Side-chain changes in a nanobody directed at a LysM domain

The target is a LysM domain-containing protein from the Terrabacteria group, and the sequence shown may be one domain of it. The site combines helical surface with adjoining loops. All structures and outcomes described here are model predictions, and none has been measured.

Target sequence: MGLAVAARGGTPSPESTVVVQPGDTLWSIAAEHYPADDVRVRVDDIEQANGLPGPVIQVGQRLRLPG

Starting binder, a 120-residue nanobody: QVQLQESGGGLVQPGGSLRLSCAASGSTSGVLLRGWYRQTPGNQRELVATIYSTGGIRYADSLKGRFTISRENAENTVYLQMNSLKPEDTAIYYCKYLQELNLYSVDDYWGQGTQVTVSS

Numbering is sequential along each chain rather than by an antibody scheme. On the target, Trp27, Ser28, Ala31, Glu32, Val39 and Arg40 lie in helices, while Pro22 to Thr25, Pro35, Ala36, Pro55 and Val56 lie in loops.

In the starting complex, binder Leu32 in CDR1 rests against target Trp27 and Ser28. CDR2 meets target Ala31, Glu32 and Pro35, and CDR3 covers target Thr25, Trp27, Val39, Arg40 and Pro55. Each variant is made from, and compared with, the best design so far, called the template. All changes are in the binder.

1. With Glu100Asp and Asp108Glu, both in CDR3, predicted affinity decreases relative to the template. Glu100 hydrogen-bonds to target Thr25 and lies against Thr25 and Trp27, while Asp108 forms a salt bridge with target Arg40. The variant cannot be placed reliably, so its contacts are unknown. Both charges are conserved, which suggests that side-chain reach matters at one or both positions.

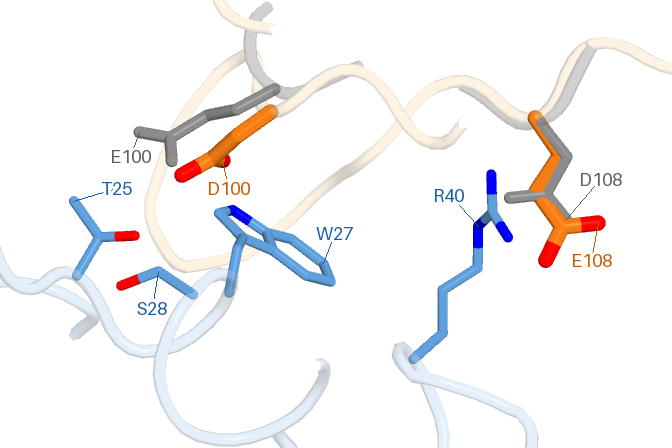
Glu100Asp and Asp108Glu, with the variant laid onto the earlier pose, showing old side chains in gray, new ones in orange and target Thr25, Trp27, Ser28 and Arg40 in blue. Each close-up shows one of several predicted models, with close polar atoms joined by dashes; some don't hold up in repeat predictions, and the text doesn't count them.

2. Following Tyr104Ser in CDR3, the target is predicted to be bound less well. The tyrosine rests on target Pro55, whereas the serine variant has no dependable pose. Aromatic rings pair well with proline, and serine is probably too small to replace that surface.

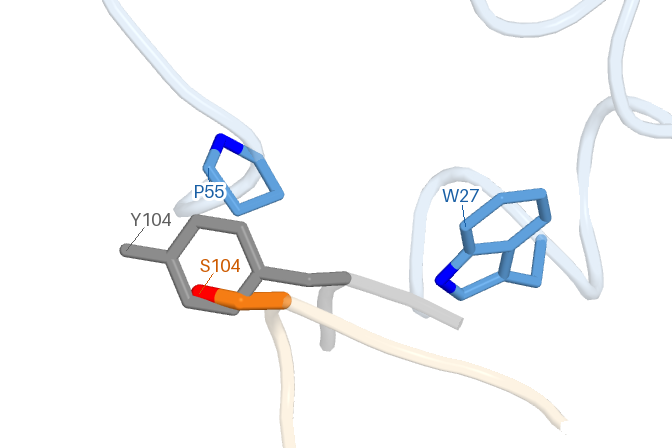
Tyr104Ser with target Trp27 and Pro55.

3. After Tyr52Lys and Thr54Ser in CDR2, modelled binding moves upward, and the variant becomes the template. Tyr52 lies against target Ala31 and Glu32, whereas Lys52 forms salt bridges with target Asp24 and Glu32 and touches Ser28. Ser54 grazes target Gly23, where threonine had no stable contact. The pose shifts: binder Leu33 settles on target Ser28 and Glu32, framework Tyr37 hydrogen-bonds to the backbone of target Ala31, and Glu100 gives up its close contacts. A positive charge between acidic residues is a plausible source of the gain, although the changes are not separated.

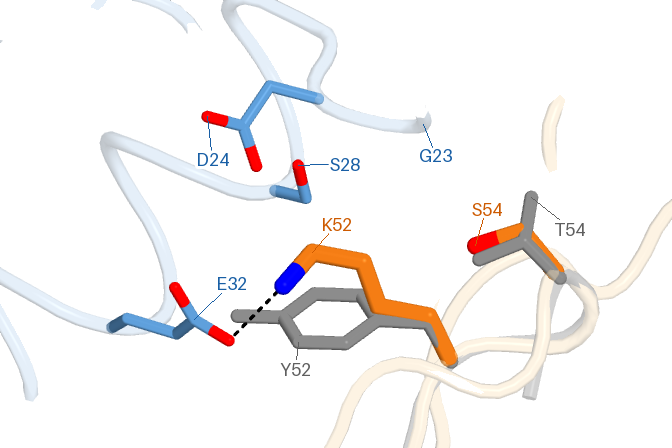
Tyr52Lys and Thr54Ser with target Gly23, Asp24, Ser28 and Glu32, the old binder laid onto the new pose.

4. The variant with Leu32Asn in CDR1 and Glu100Gln in CDR3 is kept as the template, since it is predicted to bind better. Position 32 trades packing on target Ser28 for a glancing contact with Thr25. Gln100 lies against target Trp27, which the glutamate only brushes in this pose. Asparagine may suit the polar surroundings better than leucine, but this comparison cannot apportion the gain.

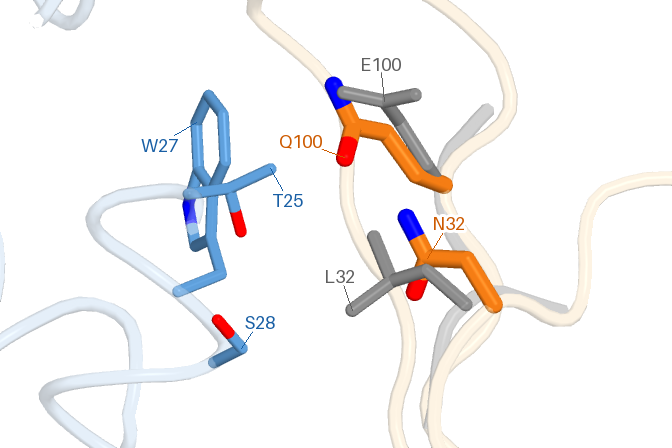
Leu32Asn and Glu100Gln with target Thr25, Trp27 and Ser28.

5. Val106Leu with Asp107Glu, both in CDR3, amounts to a predicted downgrade. Leu106 retains valine's packing on target Trp27 and its backbone hydrogen bond to Arg40, and also reaches Val39. Glu107 turns a marginal contact with target Arg40 into a salt bridge, and binder Leu98 gains target Ala31. These added contacts do not explain the loss.

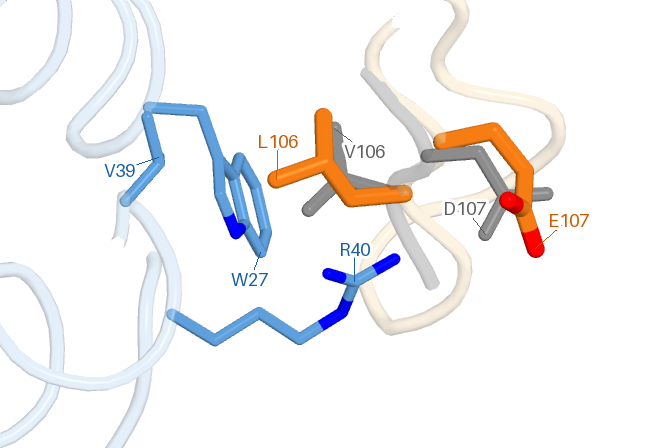
Val106Leu and Asp107Glu with target Trp27, Val39 and Arg40.

6. With Gln100Glu, predicted affinity increases, and the variant becomes the template. The restored glutamate keeps glutamine's contact with target Trp27 and adds packing and a hydrogen bond to Thr25, perhaps because a carboxylate is the stronger acceptor. Binder Leu103 gains a backbone hydrogen bond to target Trp27 while leaving Pro55, Leu33 reaches target Ala31, and Val106 packs against target Arg40. This design differs from variant 3 only by Leu32Asn, so that change is favorable in its own right.

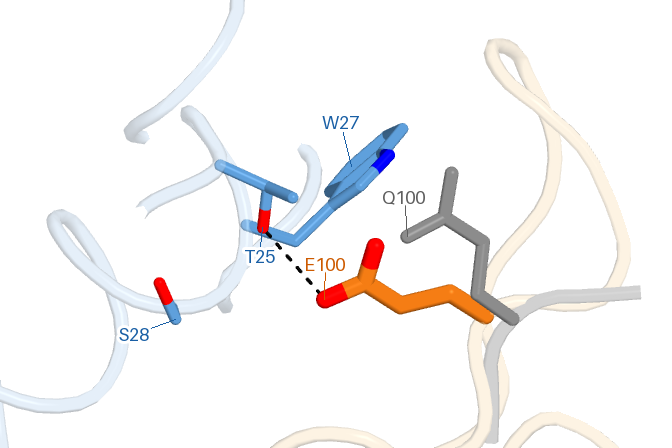
Gln100Glu with target Thr25, Trp27 and Ser28.

7. Following Leu33Ser in CDR1 and Val106Tyr in CDR3, the target is predicted to be bound far less well. Leu33 covers target Ser28, Ala31 and Glu32, but serine offers only a hydrogen bond to Glu32. Tyr106 touches target Val39 and loses valine's hold on Trp27 and Arg40. Framework Tyr37, Arg45 and Leu47 lose contacts with target Ala31 and Pro35, and new CDR2 contacts with target Gln21 and Pro22 do not compensate. Lost nonpolar cover at 33, excess bulk at 106, or both may be responsible.

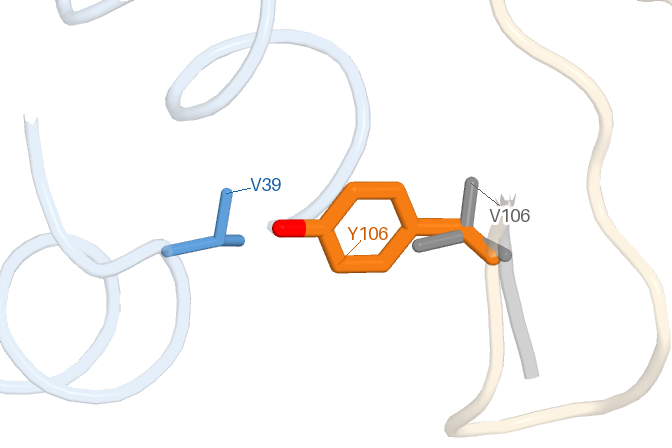
Val106Tyr with target Val39, the old binder laid onto the new pose.

8. After Leu33Ile in CDR1 and Glu100Phe in CDR3, modelled binding moves sharply downward. Ile33 only skims target Ser28 and Glu32, where leucine packs closely. Phe100 lies on target Ser28, abandons Trp27 and cannot supply the hydrogen bond to Thr25. The pose shifts toward target Gln21, and framework Tyr37, Gln44 and Arg45 lose contacts with target Ala31, Ala36 and Pro35, respectively. Either the altered branching or the bulky ring could unseat the binder.

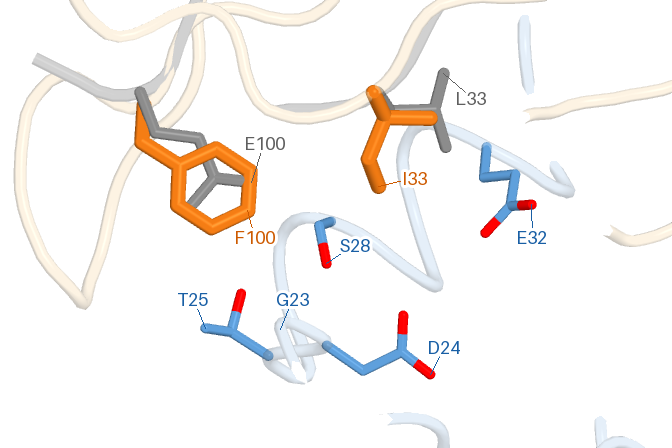
Glu100Phe and Leu33Ile with target Gly23, Asp24, Thr25, Ser28 and Glu32, the old binder laid onto the new pose.

9. The variant with Ser53Asn in CDR2 and Val106Ile in CDR3 shows no clear predicted gain or loss, and the template stands. Neither residue at 53 engages the target steadily. Ile106 reproduces valine's packing on target Trp27 and Arg40 and its backbone hydrogen bond to Arg40, probably because both side chains branch at the beta carbon.

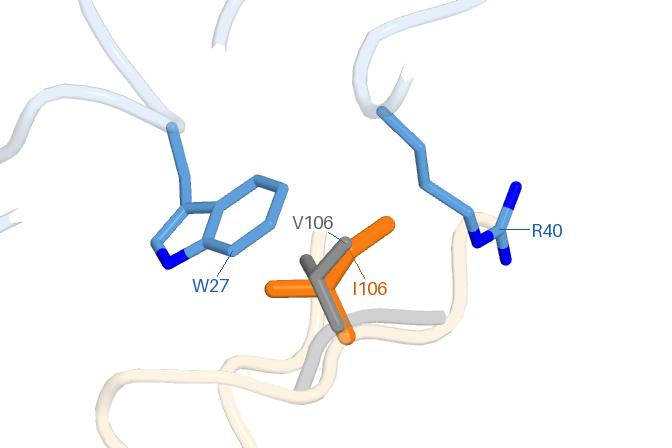
Val106Ile with target Trp27 and Arg40.

10. Lys96Leu with Leu103Phe, both in CDR3, is roughly neutral for predicted binding and is not adopted. Position 96 is peripheral, brushing target Ala31 and Val39 as lysine and only Ala31 as leucine. Phe103 keeps the backbone hydrogen bond to target Trp27, which needs no particular side chain, and adds packing on Val56. Binder Asn32 gains a hydrogen bond to the backbone of target Gly23, while Leu33 leaves target Ala31. These small differences may cancel.

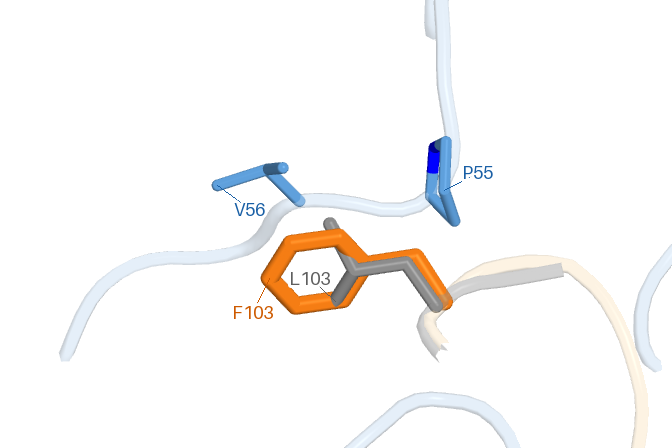
Leu103Phe with target Pro55 and Val56.

11. With Lys52Arg in CDR2, predicted affinity decreases. Arginine preserves the salt bridges with target Asp24 and Glu32 but exchanges packing on Gly23 for a hydrogen bond to Ser28. Binder Leu98 gains target Ser28, while Leu33 loses target Ala31 and Glu32, and Val106 no longer packs on target Arg40. The broader guanidinium group may disturb neighboring packing despite carrying the same charge.

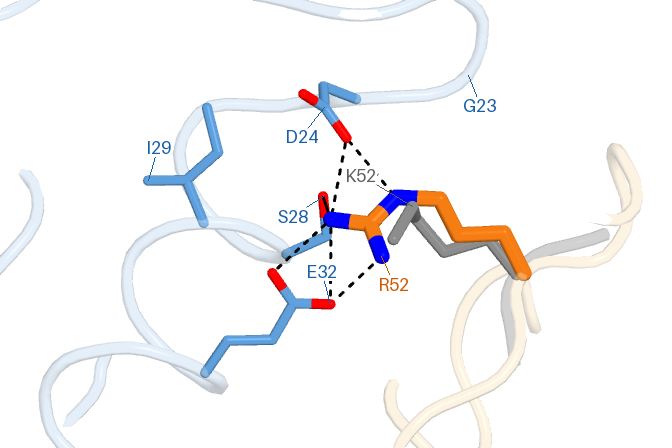
Lys52Arg with target Gly23, Asp24, Ser28, Ile29 and Glu32.

12. Following Lys52Arg together with Leu101Val in CDR3, the target is predicted to be bound less well. Arg52 makes the same exchange as before, and neither residue at 101 has a lasting target contact. Binder Asn32 gains a hydrogen bond to the backbone of target Gly23, and Leu33 again leaves target Ala31. Since arginine is unfavorable alone, it probably accounts for this loss too.

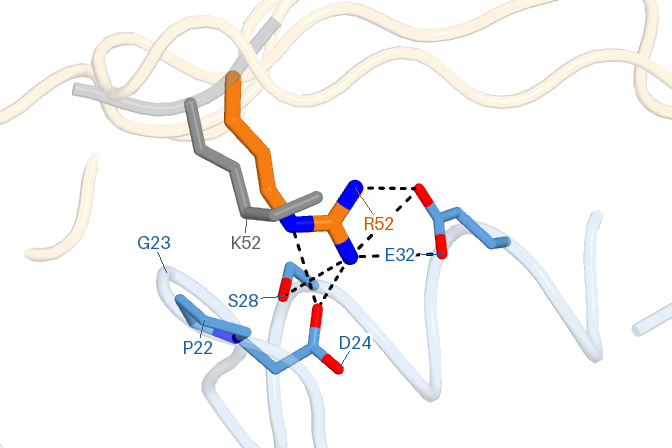
Lys52Arg with target Pro22, Gly23, Asp24, Ser28 and Glu32.

13. After Arg58His in CDR2, modelled binding moves neither clearly up nor down, and the template is retained. Histidine still lies against target Glu32 but lacks arginine's salt bridge to it. That bridge appears dispensable, perhaps because binder Lys52 already pairs with the same carboxylate.

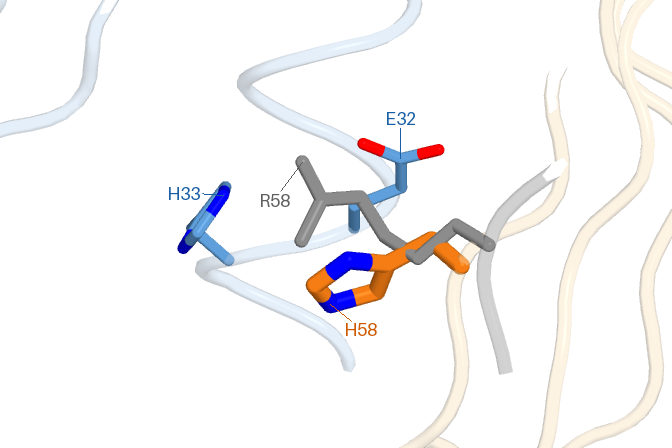
Arg58His with target Glu32 and His33.

14. The variant with Arg58Asn in CDR2 and Ser105Ile in CDR3 is predicted to bind about as well as the template and does not replace it. Asn58 likewise keeps the packing on target Glu32 without the salt bridge. Ser105 grazes target Trp27, whereas isoleucine makes no consistent contact. Binder Leu98 gains target Ser28, and Val106 loses its packing on target Arg40. Position 58 again seems not to need a charge.

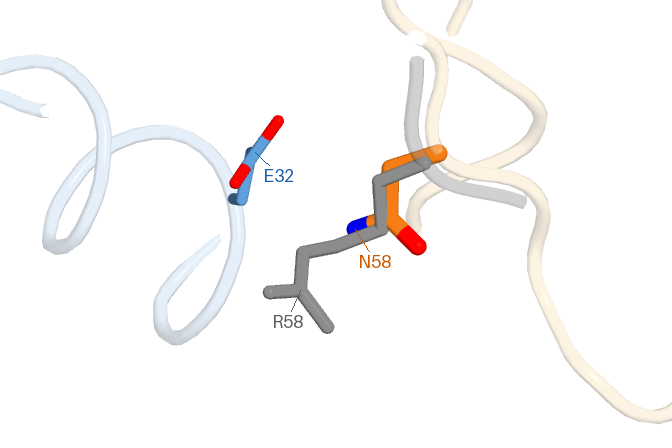
Arg58Asn with target Glu32.

15. Ser53Asn alone is about neutral for predicted binding and is not carried forward. Neither side chain holds a contact with the target, so the exchange has little to act on. The result also supports reading Val106Ile in variant 9 as neutral.

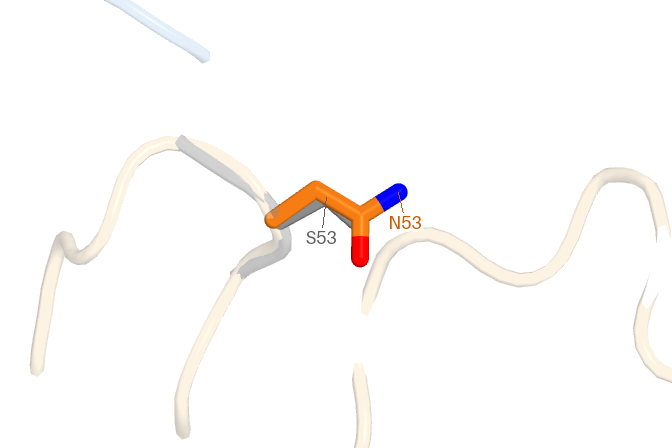
Ser53Asn, with no target residue near enough to be drawn.

16. With Glu100His in CDR3, predicted affinity decreases. Histidine keeps the hydrogen bond to target Thr25 and the packing on Thr25 and Trp27. However, the contacts gained in variant 6 disappear: binder Leu33 with target Ala31, the Leu103 backbone bond to target Trp27, and Val106 packing on target Arg40. Glutamate may therefore help to seat the surrounding loops in a way that neither histidine nor glutamine does.

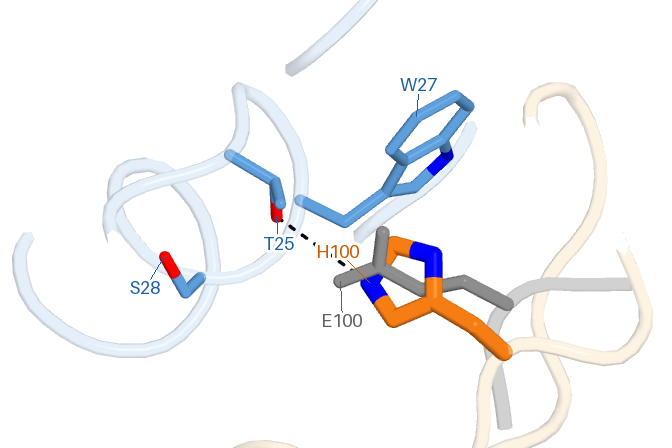
Glu100His with target Thr25, Trp27 and Ser28.

The best design overall is variant 6, which differs from the start by Leu32Asn, Tyr52Lys and Thr54Ser. It is predicted to bind far better than the starting nanobody, and its interface is modelled with confidence.

Final binder: QVQLQESGGGLVQPGGSLRLSCAASGSTSGVNLRGWYRQTPGNQRELVATIKSSGGIRYADSLKGRFTISRENAENTVYLQMNSLKPEDTAIYYCKYLQELNLYSVDDYWGQGTQVTVSS

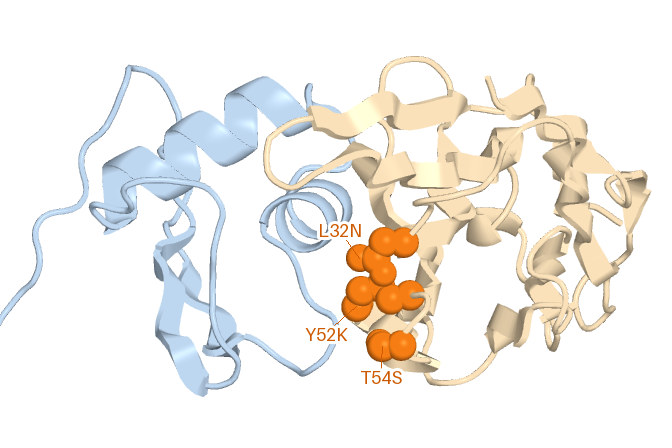
The whole final complex, with the target in pale blue, the binder in pale orange and side chains that differ from the start as orange spheres.

For this target, the predictions favor lysine at binder position 52, pairing with target Asp24 and Glu32, and glutamate at 100, meeting target Thr25 and Trp27. They favor asparagine over leucine at 32, and tyrosine over serine at 104, against target Pro55. Valine or isoleucine suits 106, beside target Trp27 and Arg40. Leucine at 33 covers target Ser28, Ala31 and Glu32 and appears worth keeping, although it is only ever changed in combination. Framework Tyr37, Gln44, Arg45 and Leu47 extend the interface from target Ala31 to Ala36, and both of the large predicted losses disrupt this patch.

Positions 53 and 58 accept the alternatives tried, as do 96, 103 and 105 in paired changes. The predictions disfavor arginine at 52 and glutamine or histidine at 100. Less certainly, they also disfavor aspartate or phenylalanine at 100 and leucine or tyrosine at 106. Additional contacts do not by themselves improve predicted binding, and the favored side chains are those that fit while preserving the packing around them.